A binder for this site on a bacterial HIT domain-containing protein has to cover a short, hydrophobic stretch of strand while satisfying the backbone groups and the charges of both signs around it. Burying the nonpolar part releases water, but any polar group buried along with it needs a new partner. Here a nanobody takes on that problem. Every structure and outcome below is a model's prediction, untested by experiment.

The target sequence is: MQECIFCKIIKKESPANIVFEDNVCSVFSPLNPITRGHVLIIPKVHFRDIFDIDTDILTQTISRAQKIAQDIINKNKATGVNLLHASGKDAQQSVFHFHFHLVPRYPNDGLDLWLKNKL

The starting nanobody is: DVQLQESGGGLVQAGGSLRLSCAASGSIDDFDTMGWWRQAPGKEREFVARITYNGYKRLADSVKGRFTISIDSAENTLALQMNRLKPEDTAVYYCFAYDFGQYWGQGTQVTVSS

In silico complex, binder last:
């Protein structure tokens, strides 16, 4: 068994927070979601980051992100989503298994998840 | 508030079958995931089966080939068909639902005699 926590979750060490699953991806909410509907979208095959992932698996993973975003808009009445990814330690990647954060957004939710310009 | 109510438990001889049902107070389509967990005396609650809103099913290795999970949209219920039951399947079975909050039923006892 790999030491990767996401691989463990995918291999049925599941907490009860699975949202969506198929033969390519597992989708579950993180321990401390920042908005209602915040999920991680994770290919079942282990790839470290965007430099490592197979192109066909990457394409299938982002297709699931699109579907989940559409479903969350309808189910949670979200008015937008942020799709976030970090590759590498200096981009603040903390789990080295390729994944997207999908963060639903709501009117006046108070979050600032975008690029900042400082003087 | 979501309410889940299990039914269909009971006493059965080894090799027999039972069908558990779980009724929800709201629409079953509002949940992202539904499933079954069980707890035997003196043991921790363990996963049995789940189904996600897209219809994908996962079963624990110990019950694969014997148990089937399904949703009956017409009856608004989750079901667990349990075949070829073993004494090791004896437990309280809990219905579970997830919509970014966790909901549990009160449980139904399944007892499999040898």
């Amino acid at each position: 068994m790999q030491e990767c926590i996401f691989c463990k979750i995918i291999k049925k060490e599941s907490p009860a927070n699975i949202v969506f699953e198929d033969n390519v991806c597992s989708v579950f909410s993180p321990l401390n979601p920042i908005t209602r509907g915040h999920v991680l979208i994770i290919p079942k095959v282990h790839f470290r980051d965007i430099f490592d992932i197979d192109t066909d698996i990457l394409t299938q993973t982002i297709s699931r992100a699109q579907k989940i975003a559409q479903d969350i808009i309808n189910k949670n009445k979200a008015t937008g989503v942020n799709l976030l990814h970090a590759s590498g330690k200096d981009a603040q990647q903390s789990v080295f298994h390729f994944h997207f954060h999908l963060v639903p957004r709501y009117p006046n939710d108070g979050l600032d998840l975008w690029l900042k310009n400082k003087l | 508030d979501v309410q889940l109510q299990e039914s269909g438990g009971g006493l059965v001889q080894a090799g027999g079958s039972l069908r558990l049902s779980c009724a929800a107070s709201g629409s079953i389509d509002d949940f992202d995931t539904m499933g079954w967990w069980r707890q035997a005396p003196g043991k921790e609650r363990e996963f049995v089966a789940r189904i996600t809103y897209n219809g994908y099913k996962r079963l624990a290795d110990s019950v694969k080939g014997r148990f089937t999970i399904s949703i009956d949209s017409a009856e608004n219920t989750l079901a667990l068909q349990m075949n070829r039951l073993k004494p090791e399947d004896t437990a309280v079975y809990y219905c579970f639902a997830y919509d970014f909050g966790q909901y549990w039923g009160q449980g139904t006892q399944v007892t499999v005699s040898s």

Numbering runs sequentially along each chain, without an antibody scheme. Mutations are always in the binder, and each trial is built on and compared with the incumbent, the best design so far.

Trial 1 combines T33->S in CDR1 with T52->S in CDR2. T33 hydrogen-bonds to the backbone of target I18, and T52 packs against target V19 and F20. When these mutations are applied, contact with the target should weaken sharply. S33 now bonds to target D52, and S52 grazes target V45 and H46. The binder appears to have moved, though the contacts do not explain why losing two methyl groups would move it.

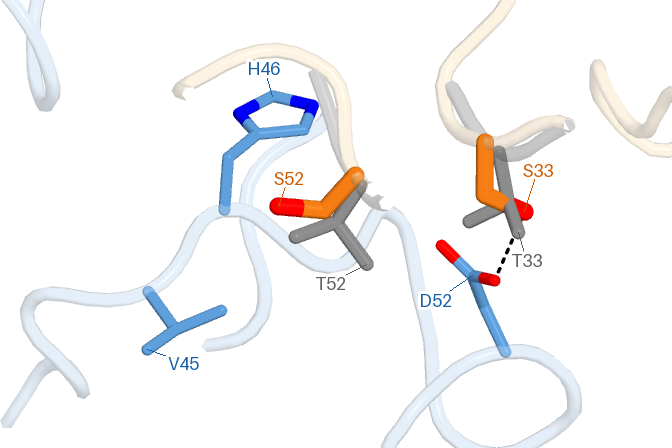
T33->S and T52->S near target V45, H46 and D52, with the old binder overlaid on the new pose; old side chains are gray, new ones orange and target residues blue. The close-ups each come from a single predicted structure, whose polar contacts are dashed; the text follows the consensus of the predictions, so the two can differ.

Trial 2 pairs T52->S with D30->N, at a CDR1 position with no steady target contact. Computed against the incumbent, the outcome is negative for binding. The pose changes, leaving N30 brushing target M1 and S52 near target V45 and H46. The original packing at position 52 is gone, but neither mutation is isolated as the cause.

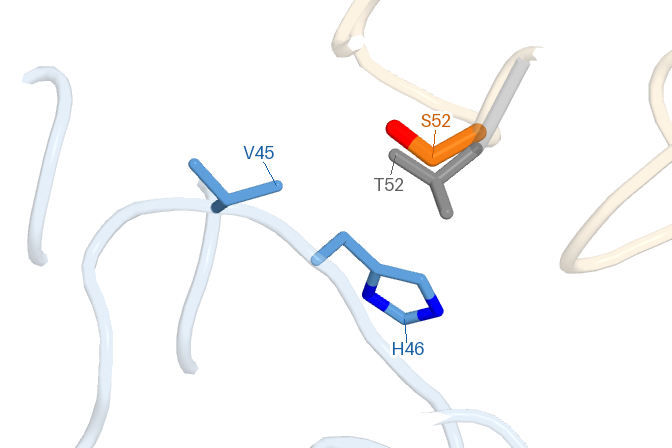
T52->S near target V45 and H46, with the old binder overlaid on the new pose.

Trial 3 makes R50->H and Y53->H in CDR2. R50 lies against target I18 and forms a salt bridge with target E21, while Y53 covers target V19, F20 and D71 and hydrogen-bonds to D71. Computationally, the variant binds less favorably than the incumbent. H50 keeps the I18 contact and bonds to target K12 and E21, but H53 finds no steady partner. Histidine probably lacks the reach to do tyrosine's two jobs.

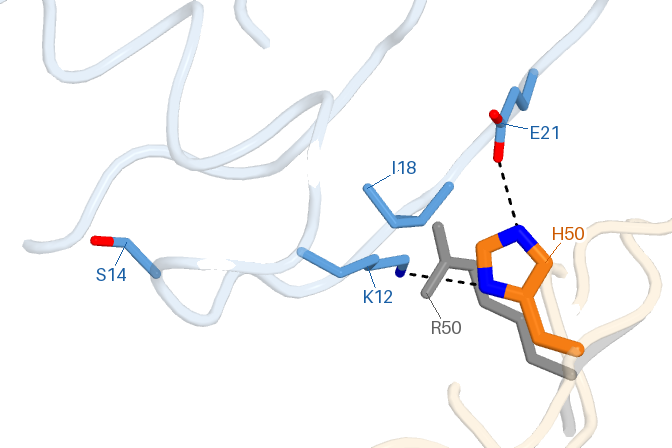
R50->H among target K12, S14, I18 and E21.

Trial 4 tries R58->H in CDR2 and F96->V in CDR3. R58 pairs with target E21 while sitting near the like charge of target K44, and F96 rests on target A16. The substitutions greatly reduce predicted affinity. No reliable pose emerges, so a lost salt bridge and reduced packing are only candidate explanations.

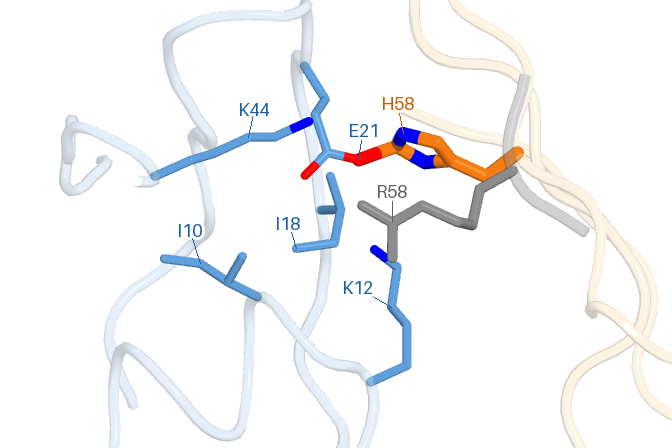
R58->H with target I10, K12, I18, E21 and K44.

Trial 5 introduces T52->K and Y53->R, replacing two residues that cover target V19 and F20. In the model, this renders the binder far less potent, and it has no dependable placement. Two long, charged side chains plausibly cost too much to bury against a hydrophobic patch.

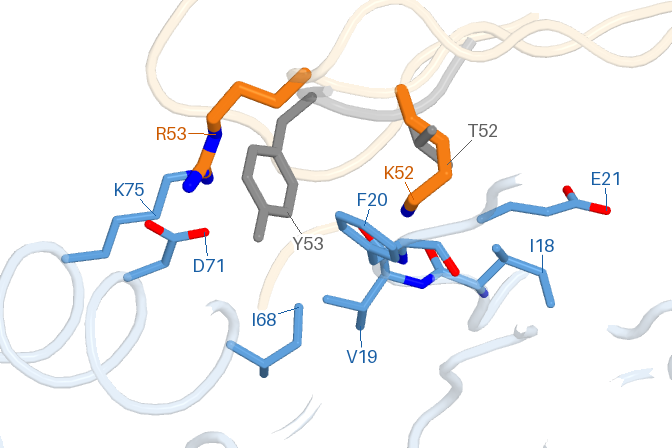
T52->K and Y53->R overlaid on the earlier pose, near target V19, F20, E21 and D71.

Trial 6 makes Y53->W and Y56->F. Y53 bonds to target D71, and Y56, also in CDR2, lies along target E21 and D22 and bonds to target K44. Against the target, this variant is predicted to perform far worse than the incumbent. Its pose is uncertain. Both positions stay aromatic but lose their hydroxyls, which suggests that a ring alone is insufficient, although tryptophan's bulk may also matter.

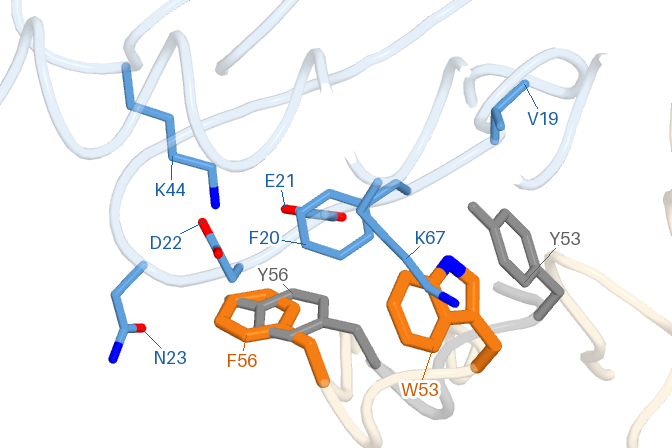
Y53->W and Y56->F beside target V19, F20, E21, D22 and K44.

Trial 7 combines R50->K and Y56->T, changing two residues that both touch target E21. With these applied, binding should weaken greatly. The model cannot settle on a pose. Lysine preserves the charge, but threonine is probably too short to reach target K44 as tyrosine does.

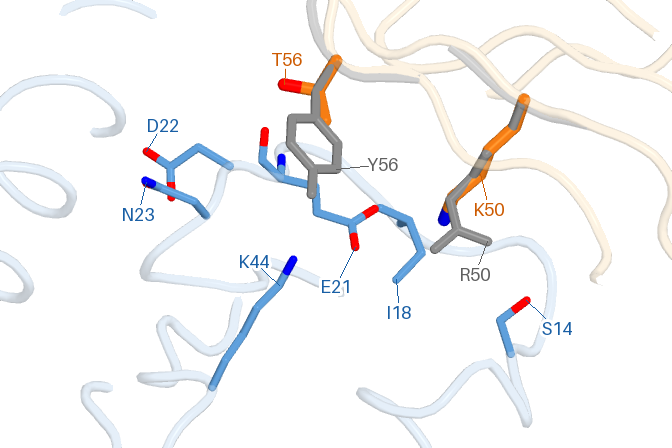
R50->K and Y56->T overlaid on the earlier pose, near target I18, E21, D22 and K44.

Trial 8 joins T33->S, at the bond to the target I18 backbone, with Q102->D in CDR3, where glutamine only skims target A16. The computed outcome is positive for binding, and this variant becomes the incumbent. S33 keeps the backbone bond, D102 bonds to target N17, and Y53 gains a backbone-to-backbone bond with target V19, although F100 gives up some packing. The pair may seat the binder more closely along the strand. Given trial 1, the effect of serine at 33 seems to depend on its company.

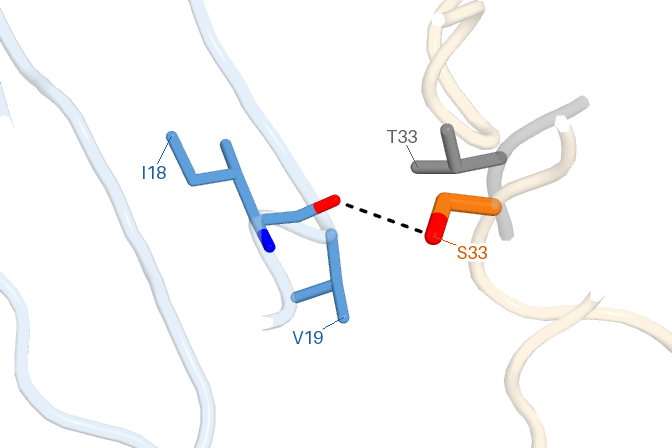
T33->S beside target I18 and V19.

Trial 9 makes D29->S and D30->N in CDR1. D29 has no steady partner, and D30 now bonds through its backbone to target K75. Computationally, the variant binds comparably to the incumbent, which stays. S29 remains unengaged and N30 keeps the bond, as expected for a contact that does not use the side chain.

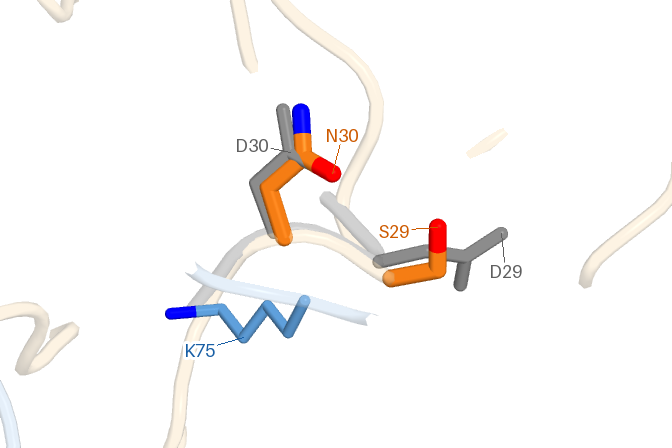
D29->S and D30->N near target K75.

Trial 10 tries S33->N, at the target I18 backbone, and D99->E, where CDR3 forms a salt bridge with target R36. These substitutions reduce predicted affinity. N33 bonds to the backbones of both target A16 and I18, and E99 keeps the bridge, but Y53 loses its backbone bond to target V19 and Y98 its packing there. The longer side chains may gain local contacts at the expense of the overall fit.

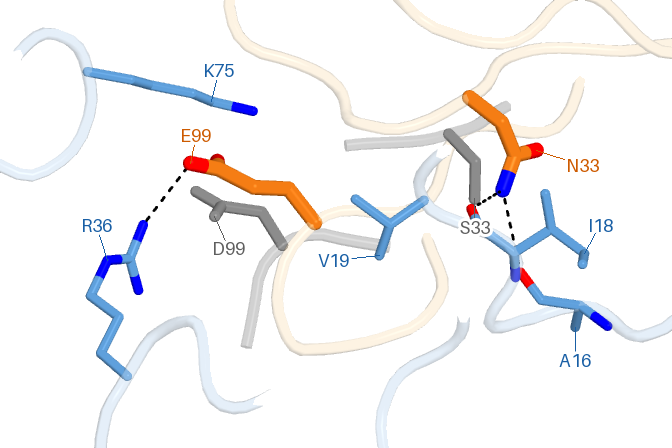
S33->N and D99->E with target A16, I18, V19, R36 and K75.

Trial 11 makes R50->L and Y53->P. R50 touches target I18 and E21, and Y53 engages target V19, F20 and D71. The pair renders the binder much less potent in the model, with no trustworthy pose. Proline has neither an aromatic ring nor a backbone NH, so it is a likely culprit, though leucine also removes a salt bridge.

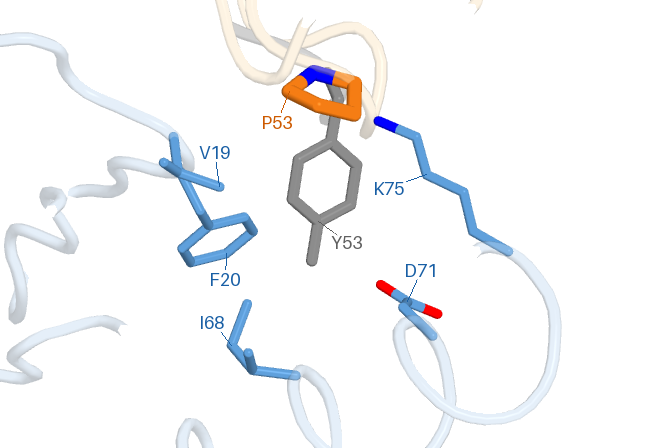
Y53->P near target V19, F20, I68, D71 and K75.

Trial 12 pairs D30->S, at the backbone bond to target K75, with F100->G in CDR3, where the ring rests on target P33, T35 and R36. The variant is predicted to perform on par with the incumbent and is not kept. S30 only brushes K75 and G100 has no steady contact, while Y56 gains a bond to target N23 and F96 packs on target A16. Either the F100 ring contributes little, or such gains offset its loss.

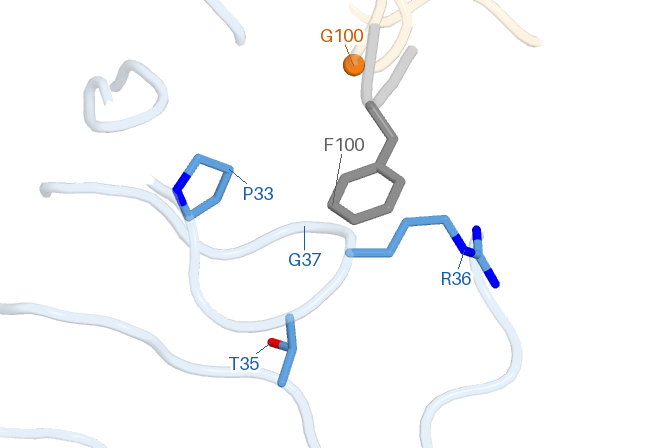
F100->G beside target P33, T35, R36 and G37.

Trial 13 combines D30->N, again at target K75, with R50->S, replacing the arginine that contacts target I18 and E21. When both are applied, contact with the target should strengthen, and the variant becomes the incumbent. N30 keeps its backbone bond, and S50 has no steady contact. R58 now packs on target I18, bonds to the backbone of target I9 and no longer crowds target K44, while L59 bonds through its backbone to target K12. A small residue at 50 may free room for R58. The flat result with D30->N in trial 9 supports that reading without proving it.

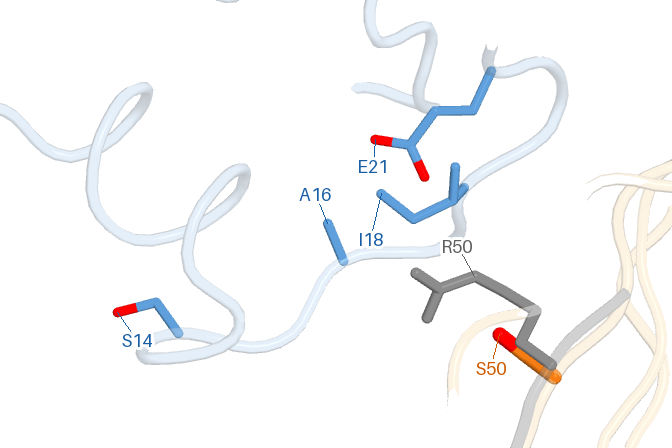
R50->S near target S14, A16, I18 and E21.

Trial 14 makes Y53->D and Y56->N, replacing the tyrosines that bond to target D71 and K44, respectively. Computed against the incumbent, the outcome is strongly negative for binding. The pose shifts: D53 loses contact, N56 keeps only target E21, and D32 loses its salt bridge with target K75. Both rings are gone, and an aspartate near target D71 would probably be repelled.

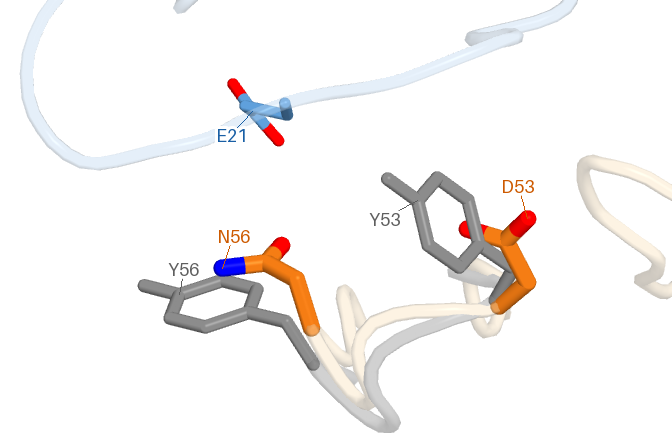
Y53->D and Y56->N near target E21, with the old binder overlaid on the new pose.

Trial 15 tries D29->S, which alters a glancing contact with target K75, and T52->S, where threonine now packs on target I18, V19 and F20. Computationally, this variant binds about as well as the incumbent, which stays. Both serines preserve the old contacts. Unlike in trials 1 and 2, the methyl group at 52 seems dispensable, perhaps because the retained mutations steady the pose.

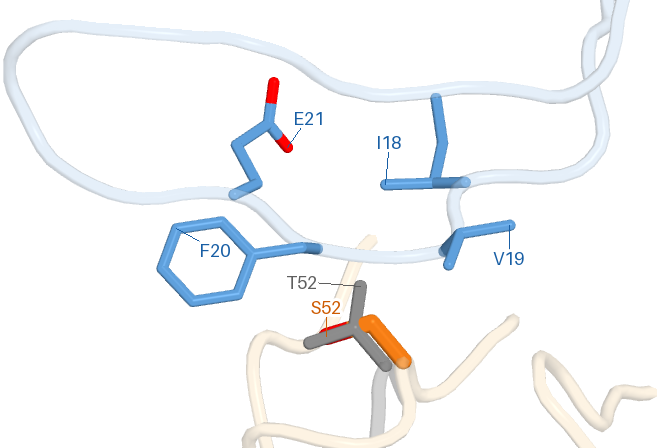
T52->S against target I18, V19, F20 and E21.

Trial 16 makes F31->V and S33->L in CDR1. F31 lightly touches target K75, and S33 bonds to the target I18 backbone. The substitutions sharply reduce predicted affinity and leave the pose unresolved. Leucine's side chain cannot hydrogen-bond and may crowd the target backbone, while removing F31 could disturb the loop's shape.

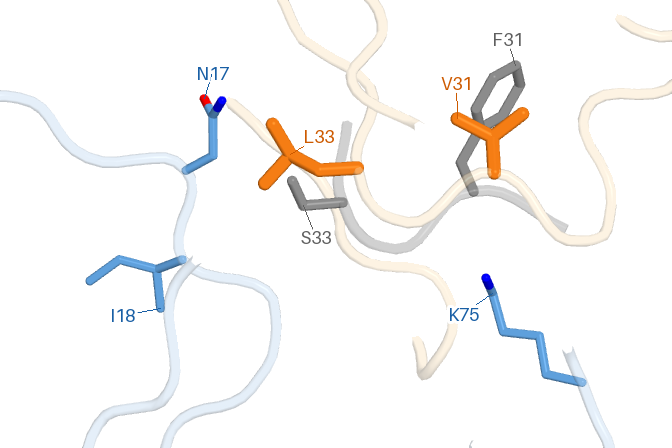
F31->V and S33->L near target N17, I18 and K75.

Trial 17 pairs T52->S, over target I18, V19 and F20, with G101->R at a CDR3 position that has no steady partner. The mutations are predicted to render the binder more potent, and both are kept. S52 preserves its packing and R101 makes no steady contact. Framework W37 gains packing on target P15, while Y98 loses a bond to target S29. Trial 15 hints that G101->R makes the difference, but these contacts do not explain how.

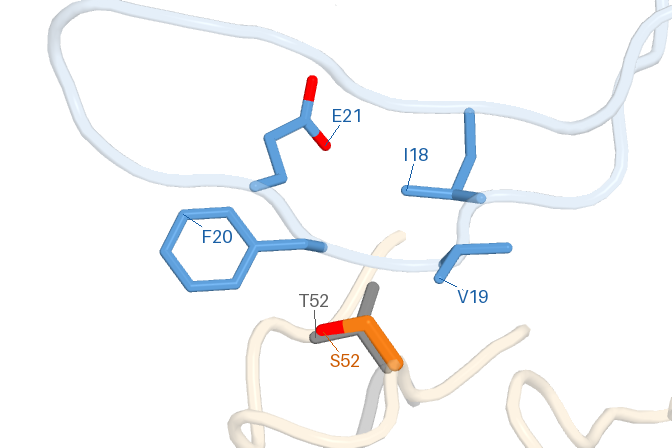
T52->S beside target I18, V19, F20 and E21.

That variant is the best design overall. It carries D30->N, T33->S, R50->S, T52->S, G101->R and Q102->D, and is predicted to bind far better than the start, with a confidently modelled interface.

Its sequence is: DVQLQESGGGLVQAGGSLRLSCAASGSIDNFDSMGWWRQAPGKEREFVASISYNGYKRLADSVKGRFTISIDSAENTLALQMNRLKPEDTAVYYCFAYDFRDYWGQGTQVTVSS

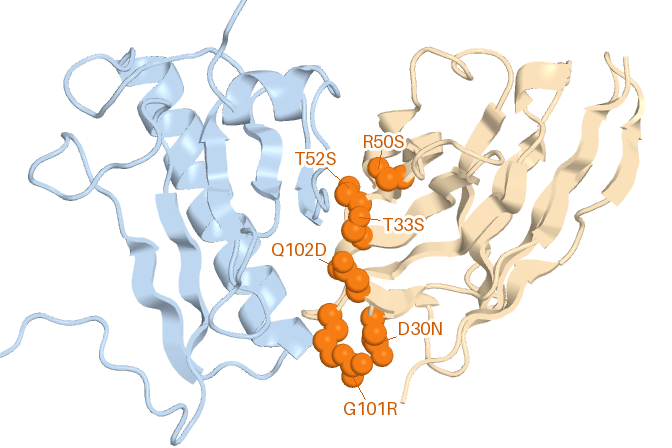
The final complex, with the target pale blue, the binder pale orange and the side chains that differ from the start as orange spheres.

The predictions favor a binder that lies closely along target I18 to E21. Tyrosine at binder position 53 covers target V19 and F20 and bonds to target D71, while tyrosine at 56 reaches target K44. Every variant that replaces either one fares worse, though always with a second mutation present. Positions 33 and 52 suit small hydroxyl-bearing side chains, and serine at 50 works alongside an R58 that meets both target I18 and E21. Around this core, binder D32, D61 and D99 pair with target K75, K12 and R36, respectively, and D102 bonds to target N17.

Positions 29, 30 and 100 appear more tolerant. The predictions argue against larger side chains at 33, charges at 52 and 53, and giving up either tyrosine's combination of ring and hydroxyl. They also caution against judging a mutation by its own contacts alone, since the fit of its neighbors can matter more.